# Nanobody swaps against ParE

The target was the plasmid stabilization system protein ParE from Bacteroidota.

Target sequence: MKTYLSELAESQLLDLLDYLIYKWGVKVRDNFLTKLDLKIKQISKHPYSCPESKEFGNLFKCVVTKQTTFFYRVDKEQEEIEIITVFDTRRDPENRNLVE

Starting nanobody, numbered sequentially rather than by an antibody scheme: QVQLQESGGGLVQAGGSLRLSCAASGRTISNLRMGWYRQAPGKERELVATIYSDGLTYYADSVRGRFTIARDNAKNTVYLQMNSLNPEDTAVYYCNAFIFDLSSGGPYDYWGQGTQVTVSS

Predicted complex (target, then binder):
């Protein structure tokens, strides 16, 4: 199935990736991307492989790391997966790290 | 999808200045997250500066106030103006474009081949 990000999820991920570089460096960010890509491959092949979310109705909950979880919906008729939102205990997606 | 070519590196005395250029081809960079990274011998590649699609910038603490990243959309080029250089700035400098497209499955970073900057004491 084709997997894509909502506008919110994309913003949350971009902010997280910046935070990881700024705090821990490029290697840590790259490790996270590797784990994310594996989970995307997993749900693209097996859309129901992550458990249903207790927090949000009609969403599935996929854990990427101890700190990072994303939630997605499956559109079976369009054969699409949309990642709706991403939570990370270290970053708020609306708290973009701007510099002068 | 995008090709990046750095230029402007060289040998400079401490306290001097250089301007690096990154010419992009294959894709317009006006709405991309672009950056400069550097790698000294025996060290990991580190972020130096980022310019975002909205024109906001970020600088590593070690270069803040001395380096300026800028974008020229007409030339499809990103610059790094480096002032007050010191020997610890000696490294290979890499231009970066970040294109986050999950359908590609990665990699999302695109790199130039690098340009050497050497700051003599």
């Amino acid at each position: 199935m084709k997997t894509y990000l909502s506008e919110l999820a994309e913003s949350q991920l971009l902010d997280l990736l910046d935070y990881l570089i700024y705090k821990w460096g490029v290697k840590v960010r790259d490790n996270f991307l590797t784990k994310l890509d594996l989970k995307i491959k997993q749900i693209s092949k097996h859309p129901y492989s992550c458990p249903e979310s207790k927090e949000f109705g009609n969403l599935f909950k996929c854990v990427v790391t101890k700190q990072t979880t994303f939630f997605y919906r499956v559109d079976k008729e369009q054969e699409e997966i949309e990642i709706i939102t991403v939570f990370d205990t270290r970053r708020d997606p609306e708290n973009r790290n701007l510099v002068e | 999808q995008v090709q990046l070519q750095e230029s402007g590196g060289g040998l400079v005395q401490a306290g001097g200045s250089l301007r690096l250029s990154c010419a992009a081809s294959g894709r317009t960079i006006s709405n991309l997250r672009m950056g400069w990274y550097r790698q000294a011998p025996g060290k990991e590649r580190e972020l130096v500066a980022t310019i975002y699609s909205d024109g906001l910038t970020y600088y590593a603490d070690s270069v803040r106030g001395r380096f300026t990243i800028a974008r020229d959309n007409a030339k499809n080029t990103v610059y790094l103006q480096m002032n007050s250089l010191n020997p610890e700035d000696t490294a290979v400098y890499y231009c970066n474009a970040f294109i986050f497209d999950l359908s590609s499955g990665g990699p999302y970073d695109y790199w130039g081949q690098g340009t050497q900057v050497t700051v003599s004491s």

All structures and outcomes here were computed, and none was measured in a lab.

## Y52F, Y58W and D109L

In the nanobody's CDR2, Tyr52 hydrogen-bonded to target Asp18 and lay against it and Arg96, while Tyr58 touched target Tyr22. In CDR3, Asp109 formed a salt bridge with target Arg29, near the like-charged Asp30. With all three swapped, computed binding went down sharply, and the variant could not be placed reliably. Losing the hydroxyl and the charge may have mattered, but the effects could not be separated.

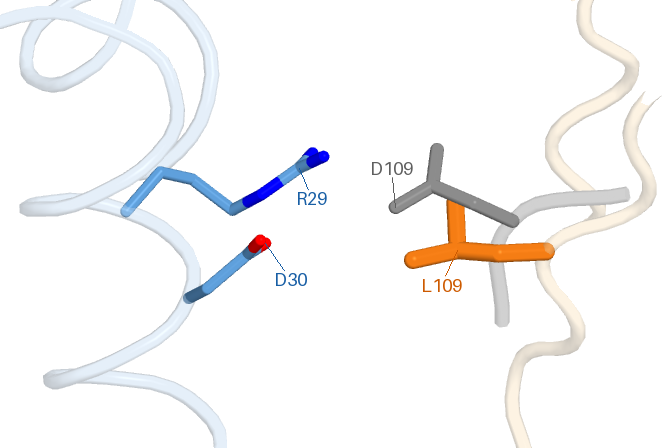
D109L laid onto the earlier pose by target Arg29 and Asp30, with the old side chain gray, the new one orange and target residues blue. Throughout, dashed lines are the polar contacts of just the one model drawn; some don't hold up in repeat predictions, and the text doesn't count them.

## I99G

Ile99 in CDR3 had no lasting contact with the target. The glycine variant scored below the working design, still the starting nanobody. Gly99 made no steady contact either, but binder Tyr37 left target Val26 and binder Tyr108 lost its hydrogen bond to target Asp37. Some packing appeared elsewhere, suggesting an indirect effect through loop shape.

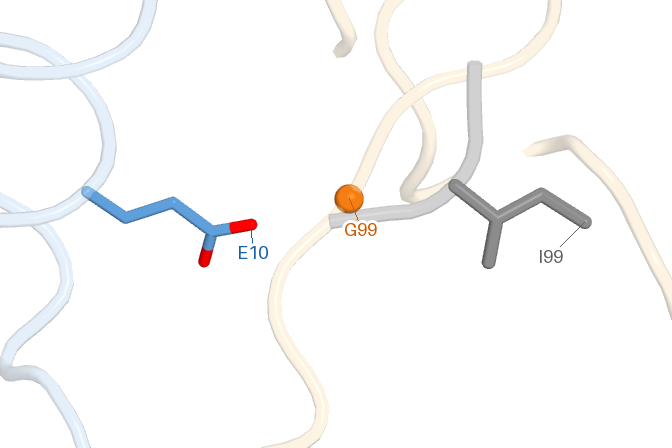
I99G with target Glu10.

## D54G

Asp54 in CDR2 also lacked a steady partner on the target. Swapping it for glycine lowered computed binding. No dependable pose emerged, so the contacts offered no explanation.

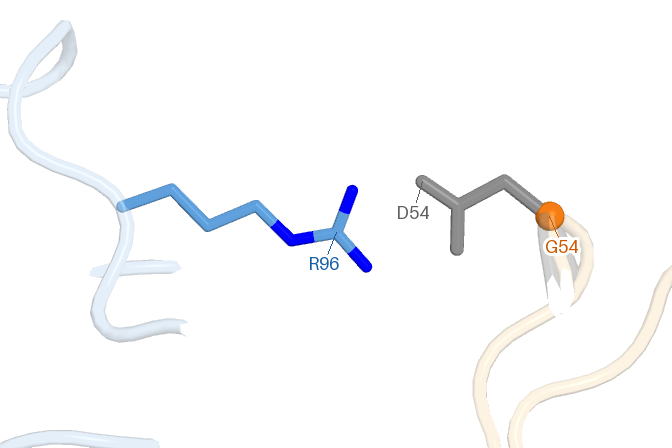
D54G laid onto the earlier pose, with target Arg96.

## D54E

This swap kept the charge of the same unengaged Asp54 and lengthened it by one carbon. The variant was predicted to bind far worse, and its placement was uncertain. Negative charge alone was apparently not what this position needed.

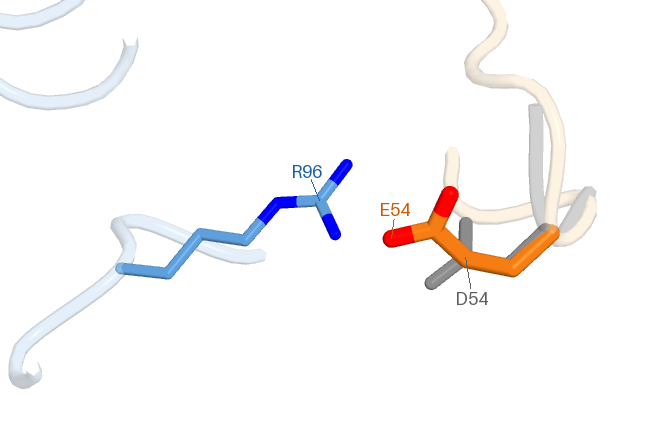
D54E laid onto the earlier pose, with target Arg96.

## D109G

Glycine removed the binder side chain that paired with target Arg29 and sat near Asp30. Computed binding went down. There was no trustworthy pose to inspect, but the salt bridge plausibly outweighed any repulsion from Asp30.

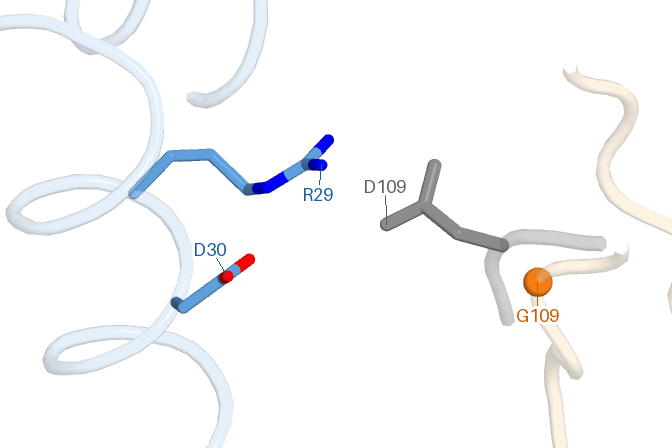
D109G laid onto the earlier pose, with target Arg29 and Asp30.

## Y52E, Y58A and F98M

These swaps replaced both CDR2 tyrosines, which touched target Asp18, Arg96 and Tyr22, and CDR3 Phe98, which rested on target Leu14 and Leu17. The variant scored below the working design. Met98 still reached both leucines, but Glu52 and Ala58 held no steady contacts. Lost aromatic packing or an acid brought toward target Asp18 could have been responsible, though neither was tested alone.

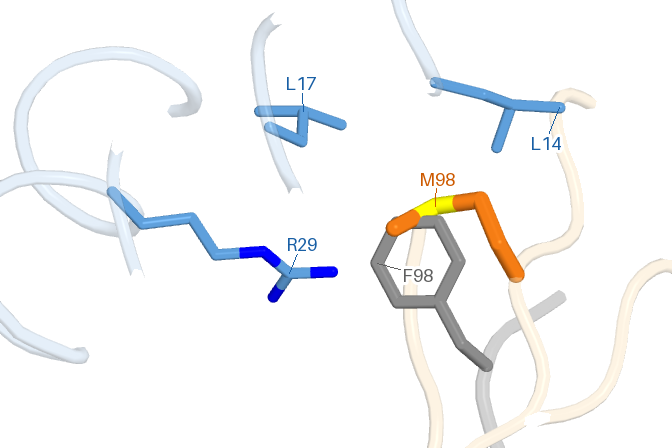
F98M with target Leu14, Leu17 and Arg29.

## Y52R, D54S and Y58N

All three swaps fell in CDR2, where Tyr52 met target Asp18 and Arg96, Tyr58 met target Tyr22, and Asp54 had no partner. Computed binding went up, and this variant became the working design.

The pose shifted. Arg52 only grazed target Ser11 and Leu14, while Ser54 and Asn58 made no lasting contact. In the framework, Tyr37 left target Val26 to hydrogen-bond with Asp18, and Arg45 reached target Ile21. Binder Phe100 lost touch with target Leu17. The gain may have come from this reseating, and no single swap could be credited.

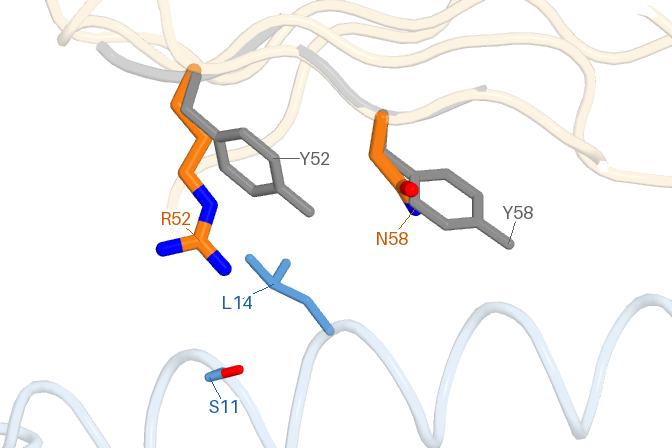
Y52R and Y58N with target Ser11 and Leu14, the old binder laid onto the new pose.

## P107G

Pro107 in CDR3 sat against target Asp37. With glycine there, the nanobody was predicted to bind worse. That contact vanished and the pose moved: binder Arg52 gained a salt bridge to target Asp15, but binder Tyr37 lost its hold on target Asp18. Proline's rigid ring probably helped to shape the loop.

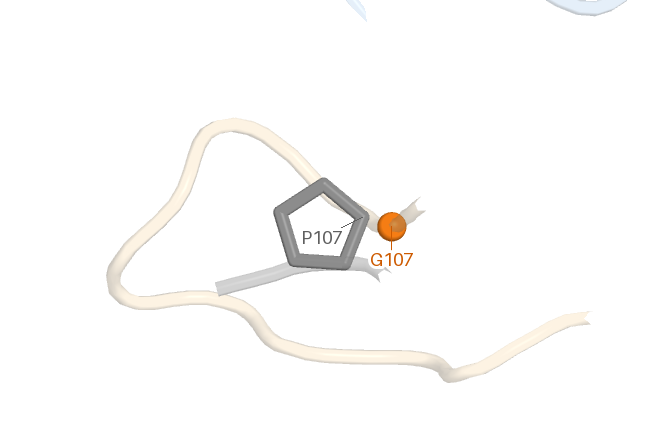
P107G, with the old binder laid onto the new pose.

## F98S

Binder Phe98 now covered target Leu14, Leu17 and Leu33, a hydrophobic patch on the helices. The serine variant scored far below the working design. Ser98 reached only Leu14, and in the shifted pose the framework contacts of Tyr37 with target Asp18 and of Arg45 with target Ile21 were gone. A small polar side chain was likely a poor match for the leucines.

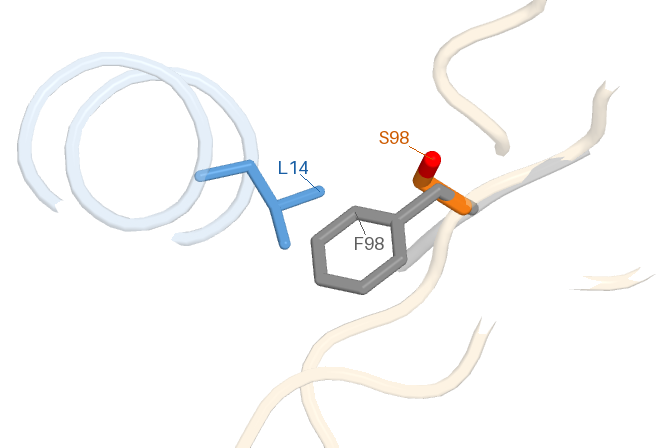
F98S with target Leu14, the old binder laid onto the new pose.

## F98V

Valine replaced the same Phe98 over target Leu14, Leu17 and Leu33. This variant was predicted to bind better and became the working design. Val98 kept Leu14 and Leu17, while binder Pro107 picked up Leu33. Binder Arg52 gained a hydrogen bond to target Ser11, and binder Leu102 reached target Tyr4. A compact hydrophobic group may have satisfied the patch while letting neighboring residues settle in.

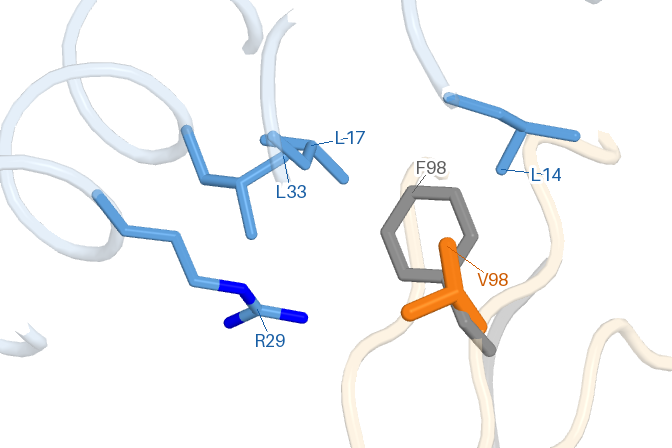
F98V with target Leu14, Leu17, Arg29 and Leu33.

## R52H, L102R and D109I

Binder Arg52 hydrogen-bonded to target Ser11, touched Leu14 and formed a salt bridge with Asp15. In CDR3, Leu102 nestled against Thr3, Tyr4 and Leu5 of a target strand and the helical Ile40, while Asp109 paired with target Arg29 and touched Leu33. Swapping all three sent computed binding steeply down and left no reliable pose. Removing salt bridges and putting a charge into a largely hydrophobic site could each have contributed.

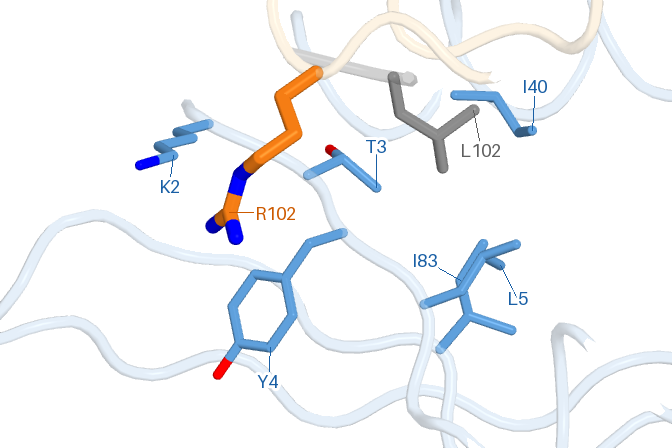
L102R laid onto the earlier pose, with target Lys2, Thr3, Tyr4, Leu5, Ile40 and Ile83.

## S103D

Ser103 in CDR3 only brushed target Thr3. The aspartate variant scored below the working design. Asp103 lay against target Lys2 without forming a salt bridge. Farther along the loop, Pro107 gave up target Leu33 and Asp37, with binder Gly106 and Tyr108 making contacts there instead. The new charge may not have earned enough to offset this rearrangement.

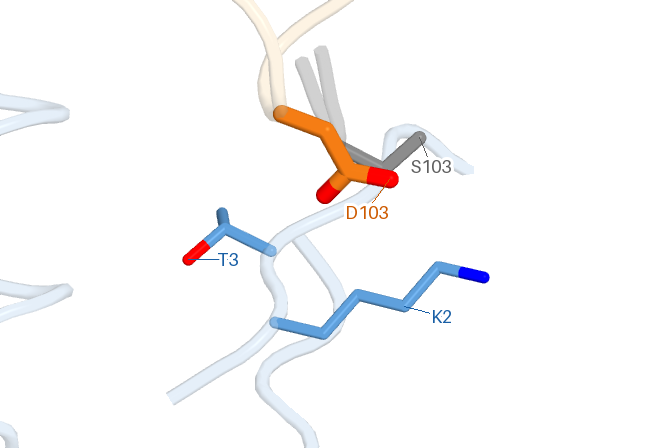
S103D with target Lys2 and Thr3.

## D109G again

In the current working design, Asp109 bridged to target Arg29, sat near Asp30 and touched Leu33. This time glycine lowered computed binding by a large margin. Gly109 had no steady contact, and binder Tyr37 lost its hydrogen bond to target Asp18. The aspartate appeared to be an anchor in both backgrounds.

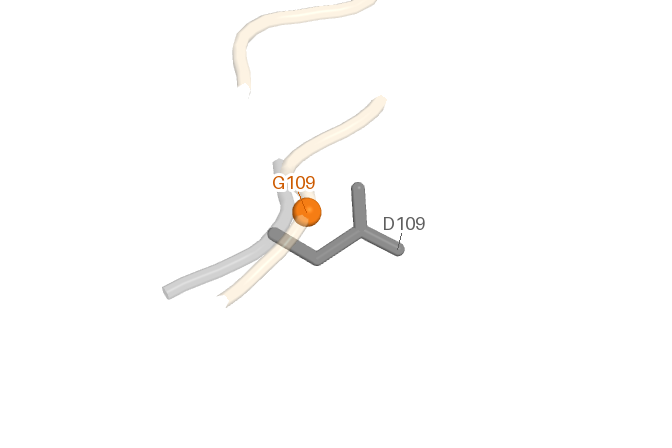
D109G, with the old binder laid onto the new pose.

## D109E

Glutamate preserved the charge that binder Asp109 presented to target Arg29, on a longer side chain. The variant was predicted to bind far worse. Glu109 kept the salt bridge and stayed near target Asp30, but no longer touched Leu33. That modest change hardly explained so large a drop, which suggested that aspartate's exact reach mattered.

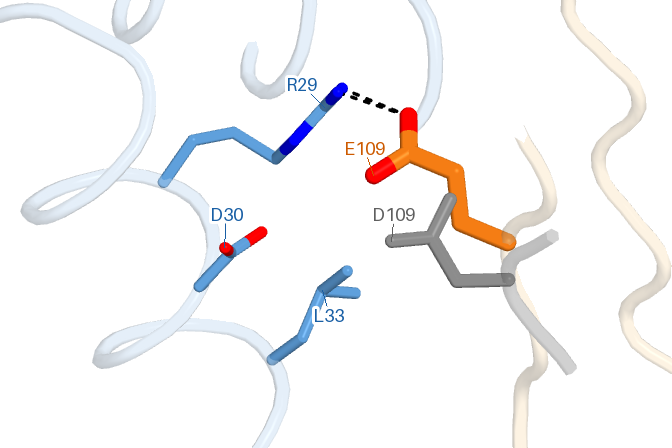
D109E with target Arg29, Asp30 and Leu33.

## N96Y, V98W and D109V

In CDR3, Asn96 and Asp109 both held target Arg29, by a hydrogen bond and a salt bridge respectively, and Val98 touched target Leu14 and Leu17. The triple variant scored far below the working design and could not be positioned with confidence. Stripping Arg29 of these partners and crowding the leucines were both plausible causes.

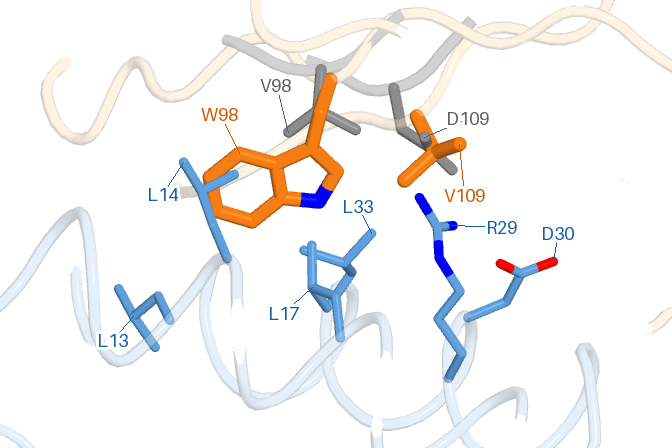
V98W and D109V laid onto the earlier pose, with target Leu13, Leu14, Leu17, Arg29, Asp30 and Leu33.

## I99G again

Binder Ile99, now next to Val98, still had no steady target contact. With glycine in its place, computed binding went up, and the swap joined the working design. Gly99 gained no contact and binder Pro107 lost target Leu33, so the contacts did not explain the gain. Because the same swap had scored below the starting nanobody, the extra backbone freedom perhaps helped only after the other changes.

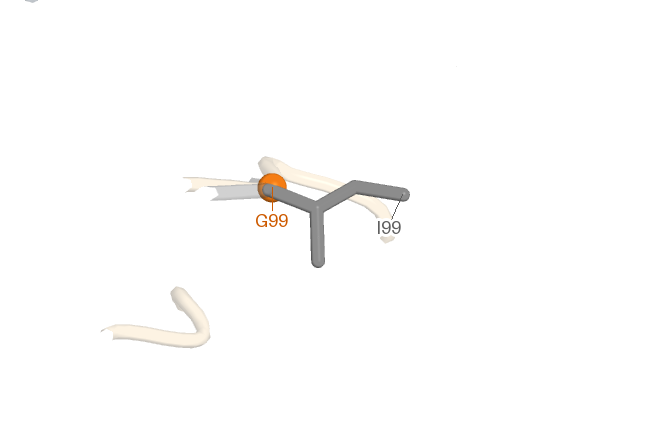
Close-up of I99G.

## The final design and what ParE wanted

The best design carried Y52R, D54S, Y58N, F98V and I99G. It was predicted to bind far better than the start, with a confidently modelled interface.

Final sequence: QVQLQESGGGLVQAGGSLRLSCAASGRTISNLRMGWYRQAPGKERELVATIRSSGLTNYADSVRGRFTIARDNAKNTVYLQMNSLNPEDTAVYYCNAVGFDLSSGGPYDYWGQGTQVTVSS

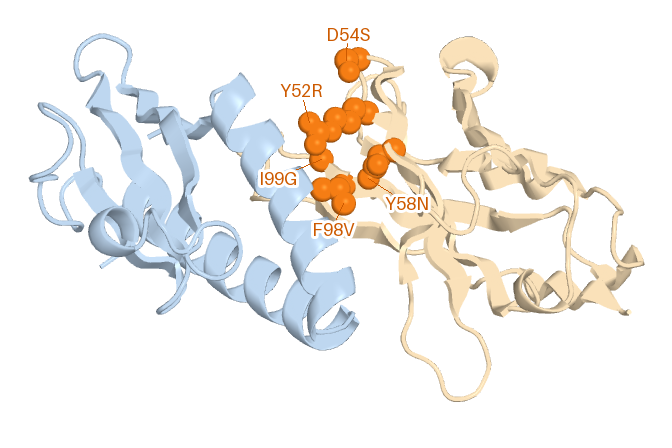
The final complex, with the target pale blue, the binder pale orange and side chains that differ from the start as orange spheres.

The predictions favored a hydrophobic CDR3 face: Val98 on target Leu14 and Leu17, Phe100 on target Leu5, Glu10, Leu13 and Leu14, and Leu102 against the target's first strand and Ile40. At binder position 98, compact and nonpolar did best. Pro107, beside target Asp37, was preferred to glycine.

Around that core, they favored polar partners for the target's charges. Binder Asn96 and the short acid Asp109 held target Arg29, binder Arg33 and Tyr37 engaged target Asp18, and binder Arg52 reached target Asp15 and Ser11. Framework Leu47 added packing on target Asp18, as did Trp111 on target Val26 and Arg29.

The predictions argued against serine at binder position 98, aspartate at 103, glycine or glutamate at 54, and replacing Asp109, even with glutamate. Glycine at 99 was favored only alongside the other retained swaps.